# Nanobody variants against MsrB

The target is bacterial peptide methionine sulfoxide reductase MsrB.

Target sequence: MIGEDASTAQQSDSLVQSINQRFLKKDSESLKQALTPLQYEVTQHAGTEPPFRNEYWDHHAEGIYVDIVSGEPLFASVHKFNSGTGWPSFYRPISEQYMQFKTDYELWMPRTEVRSRYADSHLGHVFNDGPAPTGLRYCINSASLKFIAKQDMQAAGYGEWLALFESDAQS

Starting nanobody, numbered sequentially along the chain: EVQLVESGGGLVQPGRSLTLSCAASGFTFRFYAMGWYRQAPGKQRELVAAIRQDITYYADSVKGRFTISRDNAKNSIYLQMNSLRPEDTALYYCAALDTHHGKIIYWGQGTQVTVSS

Predicted structure:
Amino acid sequence: MIGEDASTAQQSDSLVQSINQRFLKKDSESLKQALTPLQYEVTQHAGTEPPFRNEYWDHHAEGIYVDIVSGEPLFASVHKFNSGTGWPSFYRPISEQYMQFKTDYELWMPRTEVRSRYADSHLGHVFNDGPAPTGLRYCINSASLKFIAKQDMQAAGYGEWLALFESDAQS
Amino acid sequence: EVQLVESGGGLVQPGRSLTLSCAASGFTFRFYAMGWYRQAPGKQRELVAAIRQDITYYADSVKGRFTISRDNAKNSIYLQMNSLRPEDTALYYCAALDTHHGKIIYWGQGTQVTVSS
């Protein structure tokens, strides 16, 4: 009753407050100085990034991809797959808590835009034509991402996500 | 490498039907939106119909007469053209576009459709 429900609510509020403090978005002038023009245009204005000529479309190293603006953990190498489309593709995010979804009517078809929750960066789109197990394809701009190699994750403050790389297949 | 090969064009009388086909190879077909474009003499190329999985689009001038379909197992799309009119006369192109930015990545060579009495 009160104890467990109140404890869970207090824990959730504290977690949200901690996330907000960690992943605060810098002001526009600071972003322009910290980001390349393409990174700024893509994250802030949903700008265009060329296929097959971006940093992570064929990147295969173990690690995670965080929001270039805020550092929010967004995607992991273990969920990355080669779509052949020229952009990095993932079949799920690290956690849906860092995701926002909006309907995009810019093309002849509605699409589902994916944005980071706290920085509100444009990331890309999610489609239902992806592989098992989710059937989803997150098609993401490299310009919205910064890679953190697995061996650097603990020192960079992302140690809680190292569990993603643990094998549980013991036969 | 990448190929989009159209077929099924020809000369037909007004009111008749044609089916266009486009066979694709050299890329991961299922992740692309596919479309039929057409270009009449002296005009700009225009989108006629498009498809991504189950989601379809038709230009107003062809709604109710044309049907686009897709077969991922055969890496093919089709355009069923019914009740053809002289203004449908054009070179018809198959195209593949990325869904990320909505840009055409690959074009076919085109197949001619001529509607005249």

All structures and binding effects here are computed estimates that only experiments could confirm.

## T28->Y + R52->M

Binder T28 in CDR1 grazes target S83 and G84, while binder R52 in CDR2 lies against target M109 and F127. If they become tyrosine and methionine, does predicted binding suffer?

Result: Yes, severely. The variant has no reliable modelled placement, and the two substitutions cannot be judged separately. The starting design remains the incumbent, the best design so far.

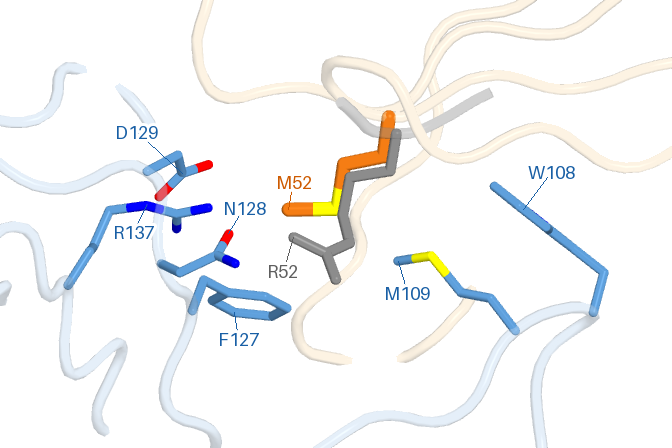
R52->M near target W108, M109, F127 and D129, with the old side chain gray, the new one orange and target residues blue. Dashes in these pictures mark polar contacts in a single prediction; a bond that most other predictions lack is treated as absent in the text.

## Y32->N

Binder Y32 in CDR1 hydrogen-bonds to the backbone of target G84 and rests on target T85. After Y32->N, how well is the nanobody expected to bind?

Result: Probably less well than before. N32 makes no lasting contact, binder F31 loses target F81, and CDR2 contacts shift toward target M109 and P110. Asparagine is likely too short to reach the loop that tyrosine touches.

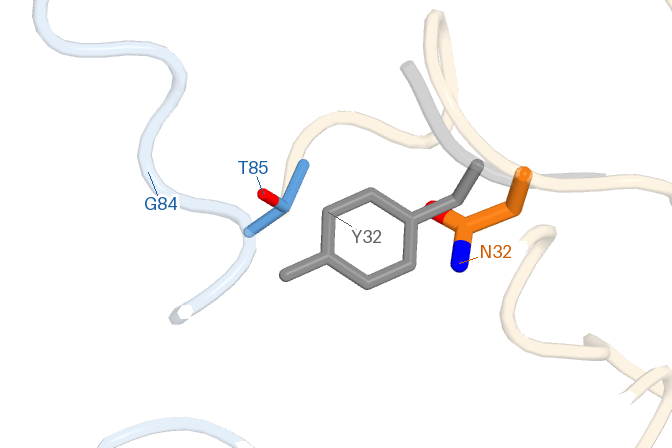
Y32->N beside target G84 and T85.

## R52->F

Binder R52 lays its long, charged side chain against target M109 and F127. True or false: the R52->F variant is predicted to bind less tightly than the incumbent.

Result: False; it is predicted to bind more tightly and becomes the incumbent. F52 keeps both partners. Binder H100 gains a backbone hydrogen bond to target H125, while binder Q53 leaves target N128 and D129. An aromatic ring plausibly suits this nonpolar patch because it covers the surface without burying a charge.

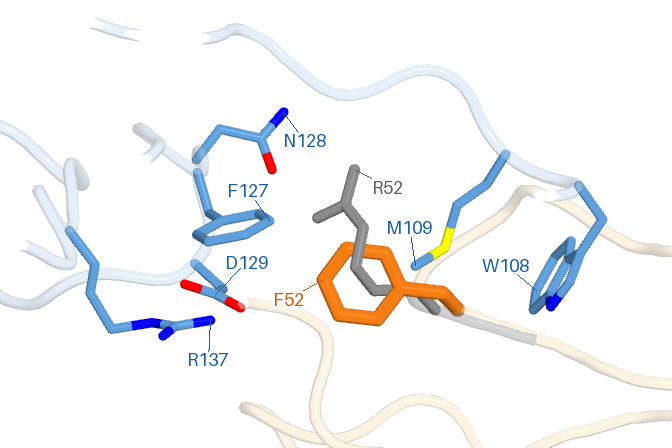
R52->F with target W108, M109, F127, N128 and D129.

## Y32->L + T99->F

Binder Y32 rests on target T85. Binder T99 in CDR3 touches target M109 and F127, and its backbone hydrogen-bonds to target R111. Does the Y32->L + T99->F variant gain or lose predicted affinity?

Result: It loses a great deal, and no dependable bound arrangement emerges. Phenylalanine may crowd the patch that binder F52 already occupies, or leucine may replace the tyrosine ring poorly; either could be responsible.

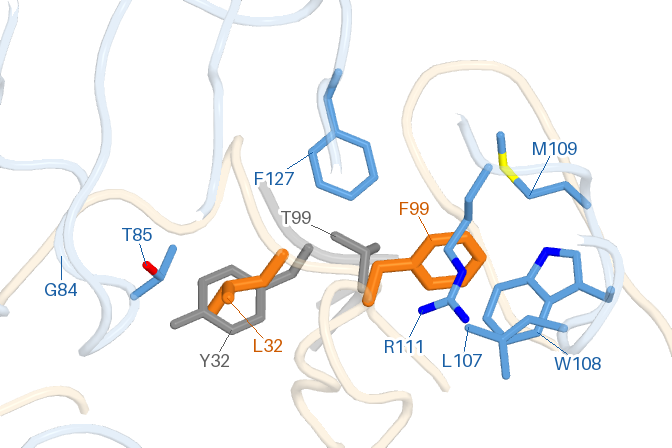
Y32->L + T99->F with target G84, T85, M109, R111 and F127.

## H101->D

Binder H101 in CDR3 sits against target T48 and W87 and hydrogen-bonds to the backbone of target E49. Does H101->D strengthen the nanobody's modelled hold?

Result: No, predicted binding gets much weaker, and the nanobody's placement becomes uncertain. Aspartate has no ring to lay on target W87 and brings a negative charge near target E49, which may be costly in this particular sequence background.

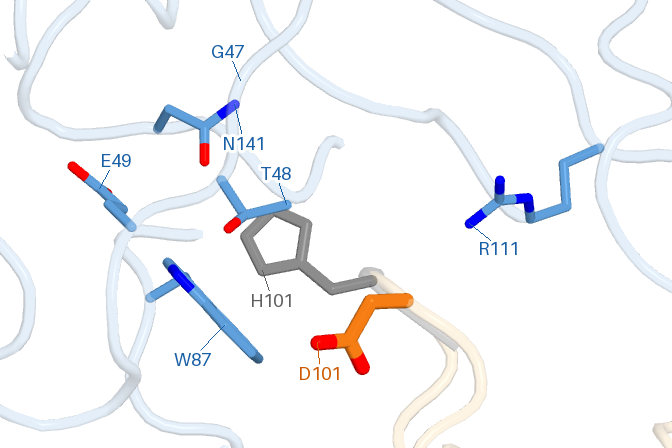
H101->D laid onto the incumbent's pose, near target T48, E49, W87 and N141.

## Y32->R

The ring of binder Y32 contacts target T85. If arginine takes its place, does predicted binding suffer?

Result: Yes, heavily. The complex cannot be modelled with confidence. Arginine has ample reach, so the loss suggests that this spot prefers a flat, neutral ring to a flexible, charged chain.

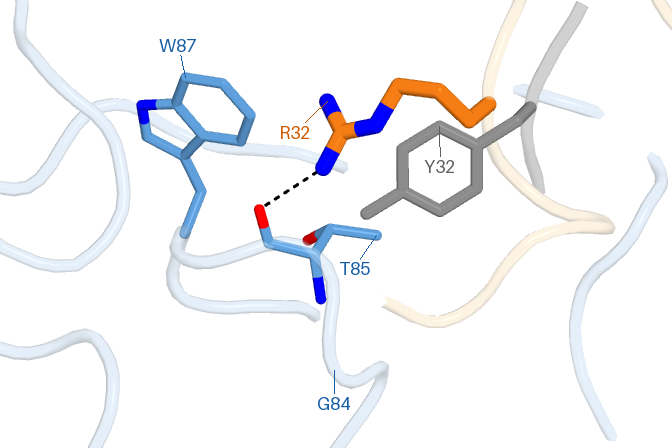
Y32->R near target G84, T85 and W87.

## I51->F

Binder I51 in CDR2 only brushes target W108. After I51->F, how well is the nanobody expected to bind?

Result: Probably less well than before. F51 still only brushes target W108, although binder L47 now leans on that tryptophan. The contacts do not explain the decline; the larger ring may fit poorly within the nanobody itself.

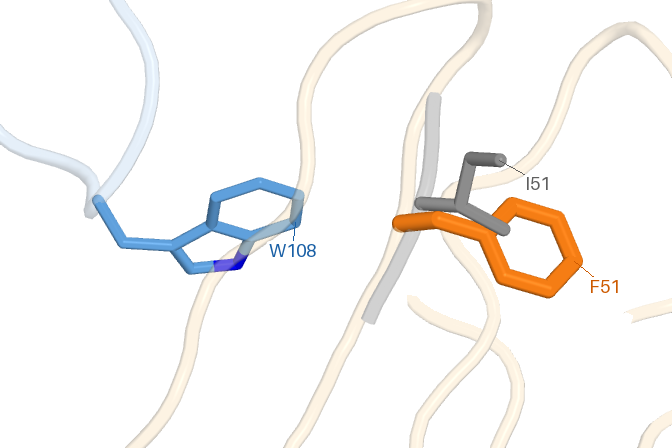
I51->F beside target W108.

## H101->P

Binder H101 touches target T48 and W87 and bonds to the backbone of target E49. True or false: the H101->P variant is predicted to bind less tightly than the incumbent.

Result: True, far less tightly, with no trustworthy model of the complex. Proline removes the imidazole ring and the backbone NH and restricts the chain, so it may distort this part of CDR3.

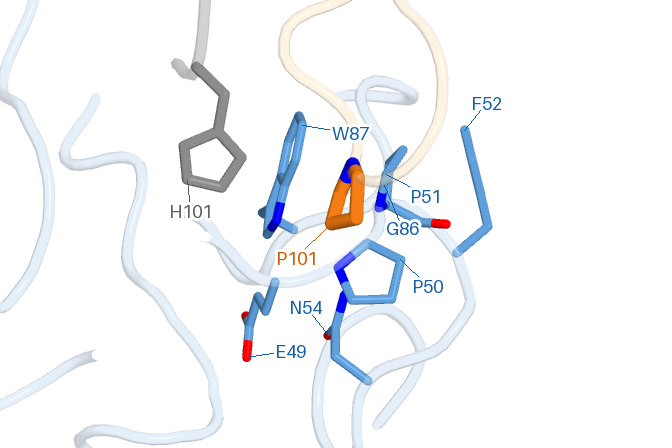
H101->P superimposed on the incumbent's pose, near target E49, P50, P51 and W87.

## I51->V + H100->Y

Binder I51 skims target W108. Binder H100 in CDR3 nestles among target W87, G124, C139 and I140, hydrogen-bonds to target N141, and bonds through its backbone to target R111 and H125. Does the I51->V + H100->Y variant gain or lose predicted affinity?

Result: It loses by a wide margin and finds no convincing position on the target. Tyrosine is the likelier cause, since it may be too long for the histidine's enclosed site, but this variant does not isolate it.

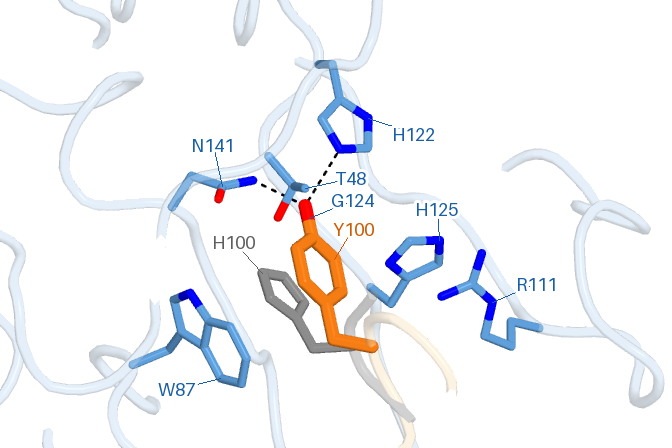
H100->Y among target W87, R111, G124, H125 and N141.

## F31->K + I51->L

Binder F31 in CDR1 lies among target F81, S83, T85, D129 and R137, whereas binder I51 hardly reaches target W108. Does F31->K + I51->L strengthen the modelled hold?

Result: No, predicted binding gets far weaker, leaving the bound geometry unresolved. Lysine gives up a broad aromatic surface and would put a positive charge near target R137. That could account for the loss, though the leucine may contribute.

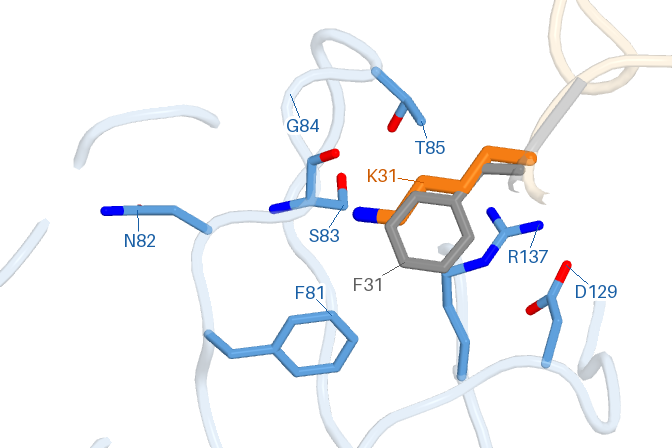
F31->K laid onto the incumbent's pose, among target F81, S83, T85, D129 and R137.

## G102->I

Binder G102 in CDR3 makes only glancing contact with target L107 and R111. If it becomes isoleucine, does predicted binding suffer?

Result: Yes, it does, even though I102 packs against target L107, M109 and R111. Glycine may permit a loop shape that a branched side chain strains, at a cost greater than the added packing repays.

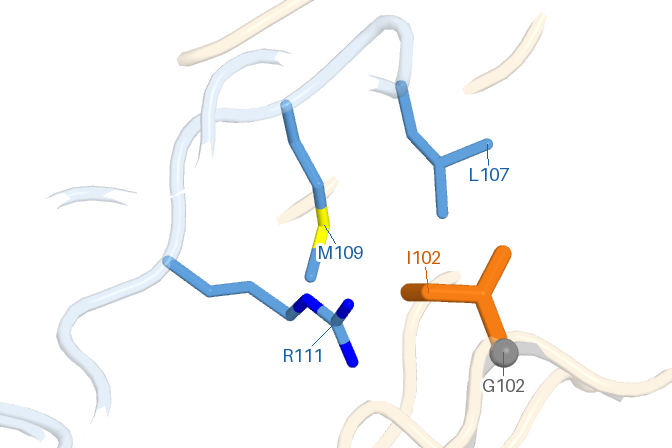
G102->I with target L107, M109 and R111.

## F52->V

Binder F52 covers target M109 and F127. After F52->V, how well is the nanobody expected to bind?

Result: Probably much less well than before, and no clear binding mode appears. Valine is nonpolar but short, which suggests that this position needs reach as well as hydrophobicity.

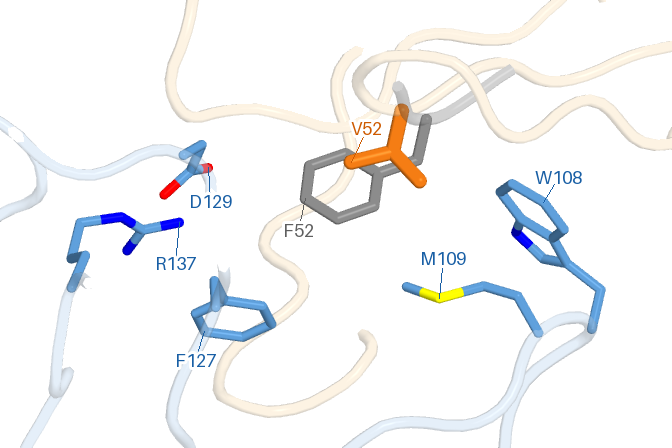
F52->V near target W108, M109 and F127.

## R30->S

Binder R30 in CDR1 hydrogen-bonds to the backbone of target D129. True or false: the R30->S variant is predicted to bind less tightly than the incumbent.

Result: False; predicted binding is roughly equal, and the incumbent keeps R30. S30 loses the bond and merely grazes target D129. The bond is probably worth little, perhaps because water can replace it.

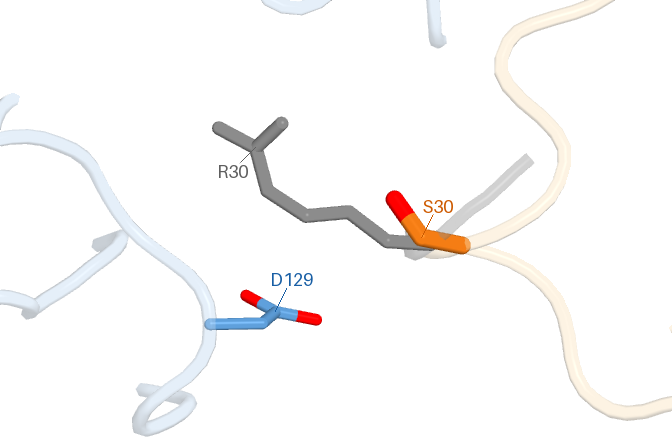
R30->S beside target D129.

## I51->V + T99->P

Binder I51 lightly touches target W108. Binder T99 contacts target M109 and F127 and bonds through its backbone to target R111. Does the I51->V + T99->P variant gain or lose predicted affinity?

Result: It gains, and both substitutions pass into the new incumbent. V51 remains marginal to the interface, while P99 keeps the bond to target R111 and the contact with F127 but leaves M109. Proline may hold CDR3 in its binding shape, although the gain cannot be assigned to either substitution alone.

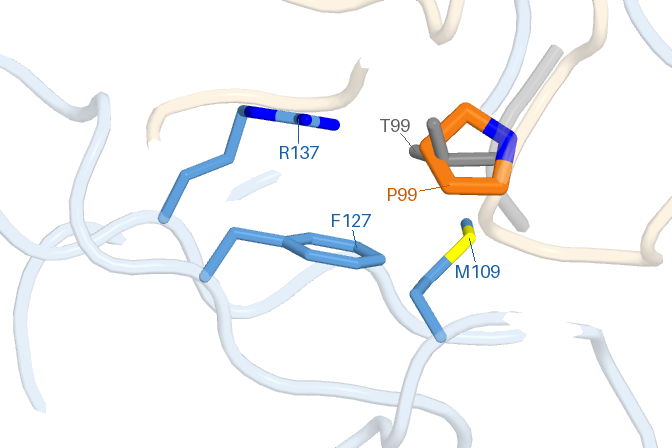
T99->P with target M109, F127 and R137.

## F31->L + I55->P

Binder F31 touches target S83, T85, D129 and R137, and binder I55 in CDR2 rests on target M109 and P110. Does F31->L + I55->P strengthen the modelled hold?

Result: No, predicted binding gets much weaker. L31 keeps the same partners, but P55 only skims target W108 and M109, and binder H100 loses target G124. Proline may bend CDR2 unfavorably, or leucine may fill the ring's space less completely.

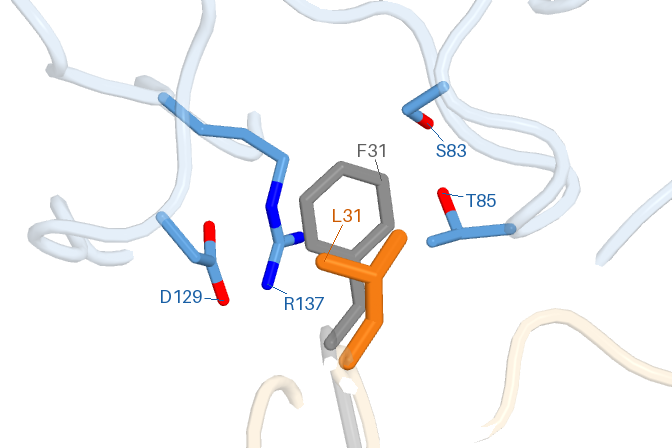
F31->L among target S83, T85, D129 and R137.

## I55->L + H101->D

Binder I55 contacts target M109 and P110. Binder H101 lies against target T48 and W87 and hydrogen-bonds to target N141 and the E49 backbone. With I55->L + H101->D, does predicted binding suffer?

Result: No, it holds about steady, and the incumbent stays. L55 retains target P110, and D101 retains target T48 and W87 without the hydrogen bonds. H101->D alone is very damaging in the earlier background, so its effect appears to depend on context. Binder V51, P99 or L55 may cushion it, but the contacts do not show how.

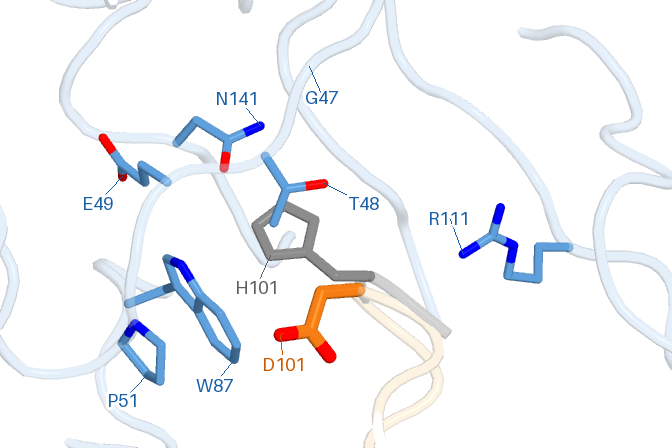
H101->D near target T48, E49, P51, W87 and N141.

## I105->A

Binder I105 in CDR3 has no persistent contact with the target. After I105->A, how well is the nanobody expected to bind?

Result: Probably better than before, and this variant becomes the incumbent. A105 also stays clear of the target, but binder F31 gains a backbone hydrogen bond to target R137, and binder H101 reaches target P51. The effect is presumably indirect, with a smaller side chain letting the loops settle differently.

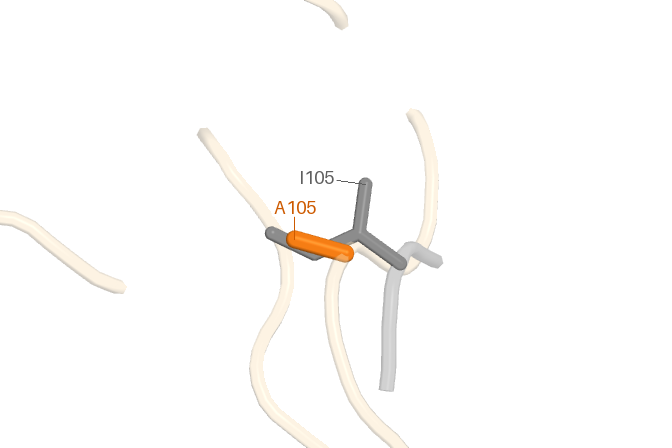
I105->A, with no target residue close enough to be drawn.

## G102->S

Binder G102 just reaches target L107 and R111. True or false: the G102->S variant is predicted to bind less tightly than the incumbent.

Result: True, predicted binding is weaker. S102 touches target L107 and hydrogen-bonds to target R111, but the backbone bonds from binder H100 to target R111 and from binder F31 to target R137 disappear. As with isoleucine, a side chain here adds local contacts yet seems to disturb the wider fit.

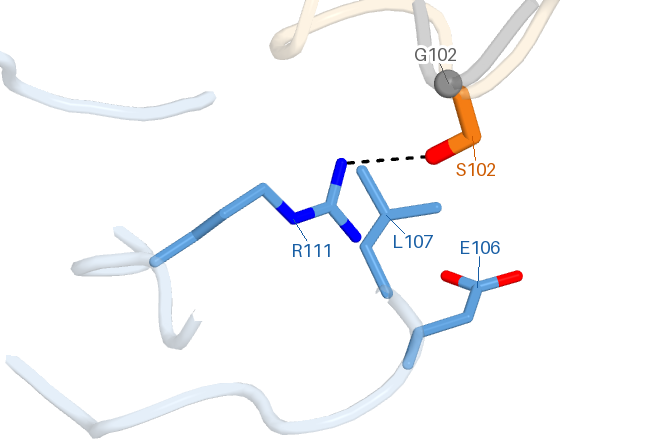
G102->S with target E106, L107 and R111.

## What does MsrB want from a binder?

The best design overall carries I51->V + R52->F + T99->P + I105->A. It is predicted to bind far better than the start, with a confidently modelled interface.

Final sequence: EVQLVESGGGLVQPGRSLTLSCAASGFTFRFYAMGWYRQAPGKQRELVAAVFQDITYYADSVKGRFTISRDNAKNSIYLQMNSLRPEDTALYYCAALDPHHGKIAYWGQGTQVTVSS

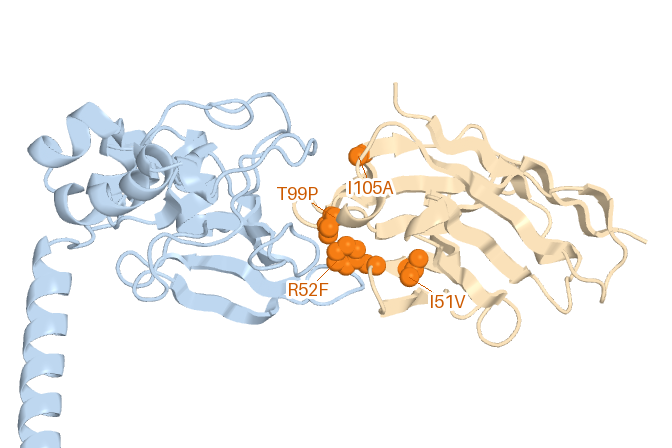
The whole final complex, with the target pale blue, the binder pale orange and side chains that differ from the start as orange spheres.

The predictions favor aromatic rings in the binder's CDR1 and CDR2: F31 against target S83, T85, D129 and R137, Y32 on target T85, and F52 across target W108, M109 and F127. Arginine and valine both do worse than phenylalanine at position 52, and every variant replacing F31 or Y32 falls behind, though several carry a second substitution. Binder R30 matters less and tolerates serine.

In CDR3, they favor binder H100 in the hollow formed by target W87, G124, H125, C139 and N141, with the backbones of binder P99 and H100 bonded to target R111. Histidine is the safest choice at binder position 101, where proline fares badly and aspartate is tolerated in only one of two backgrounds.

At the margins, the predictions favor small binder residues: glycine at 102, alanine at 105 and, alongside P99, valine at 51. They argue against a bulky ring at 51 and against serine or isoleucine at 102, even where these create new contacts.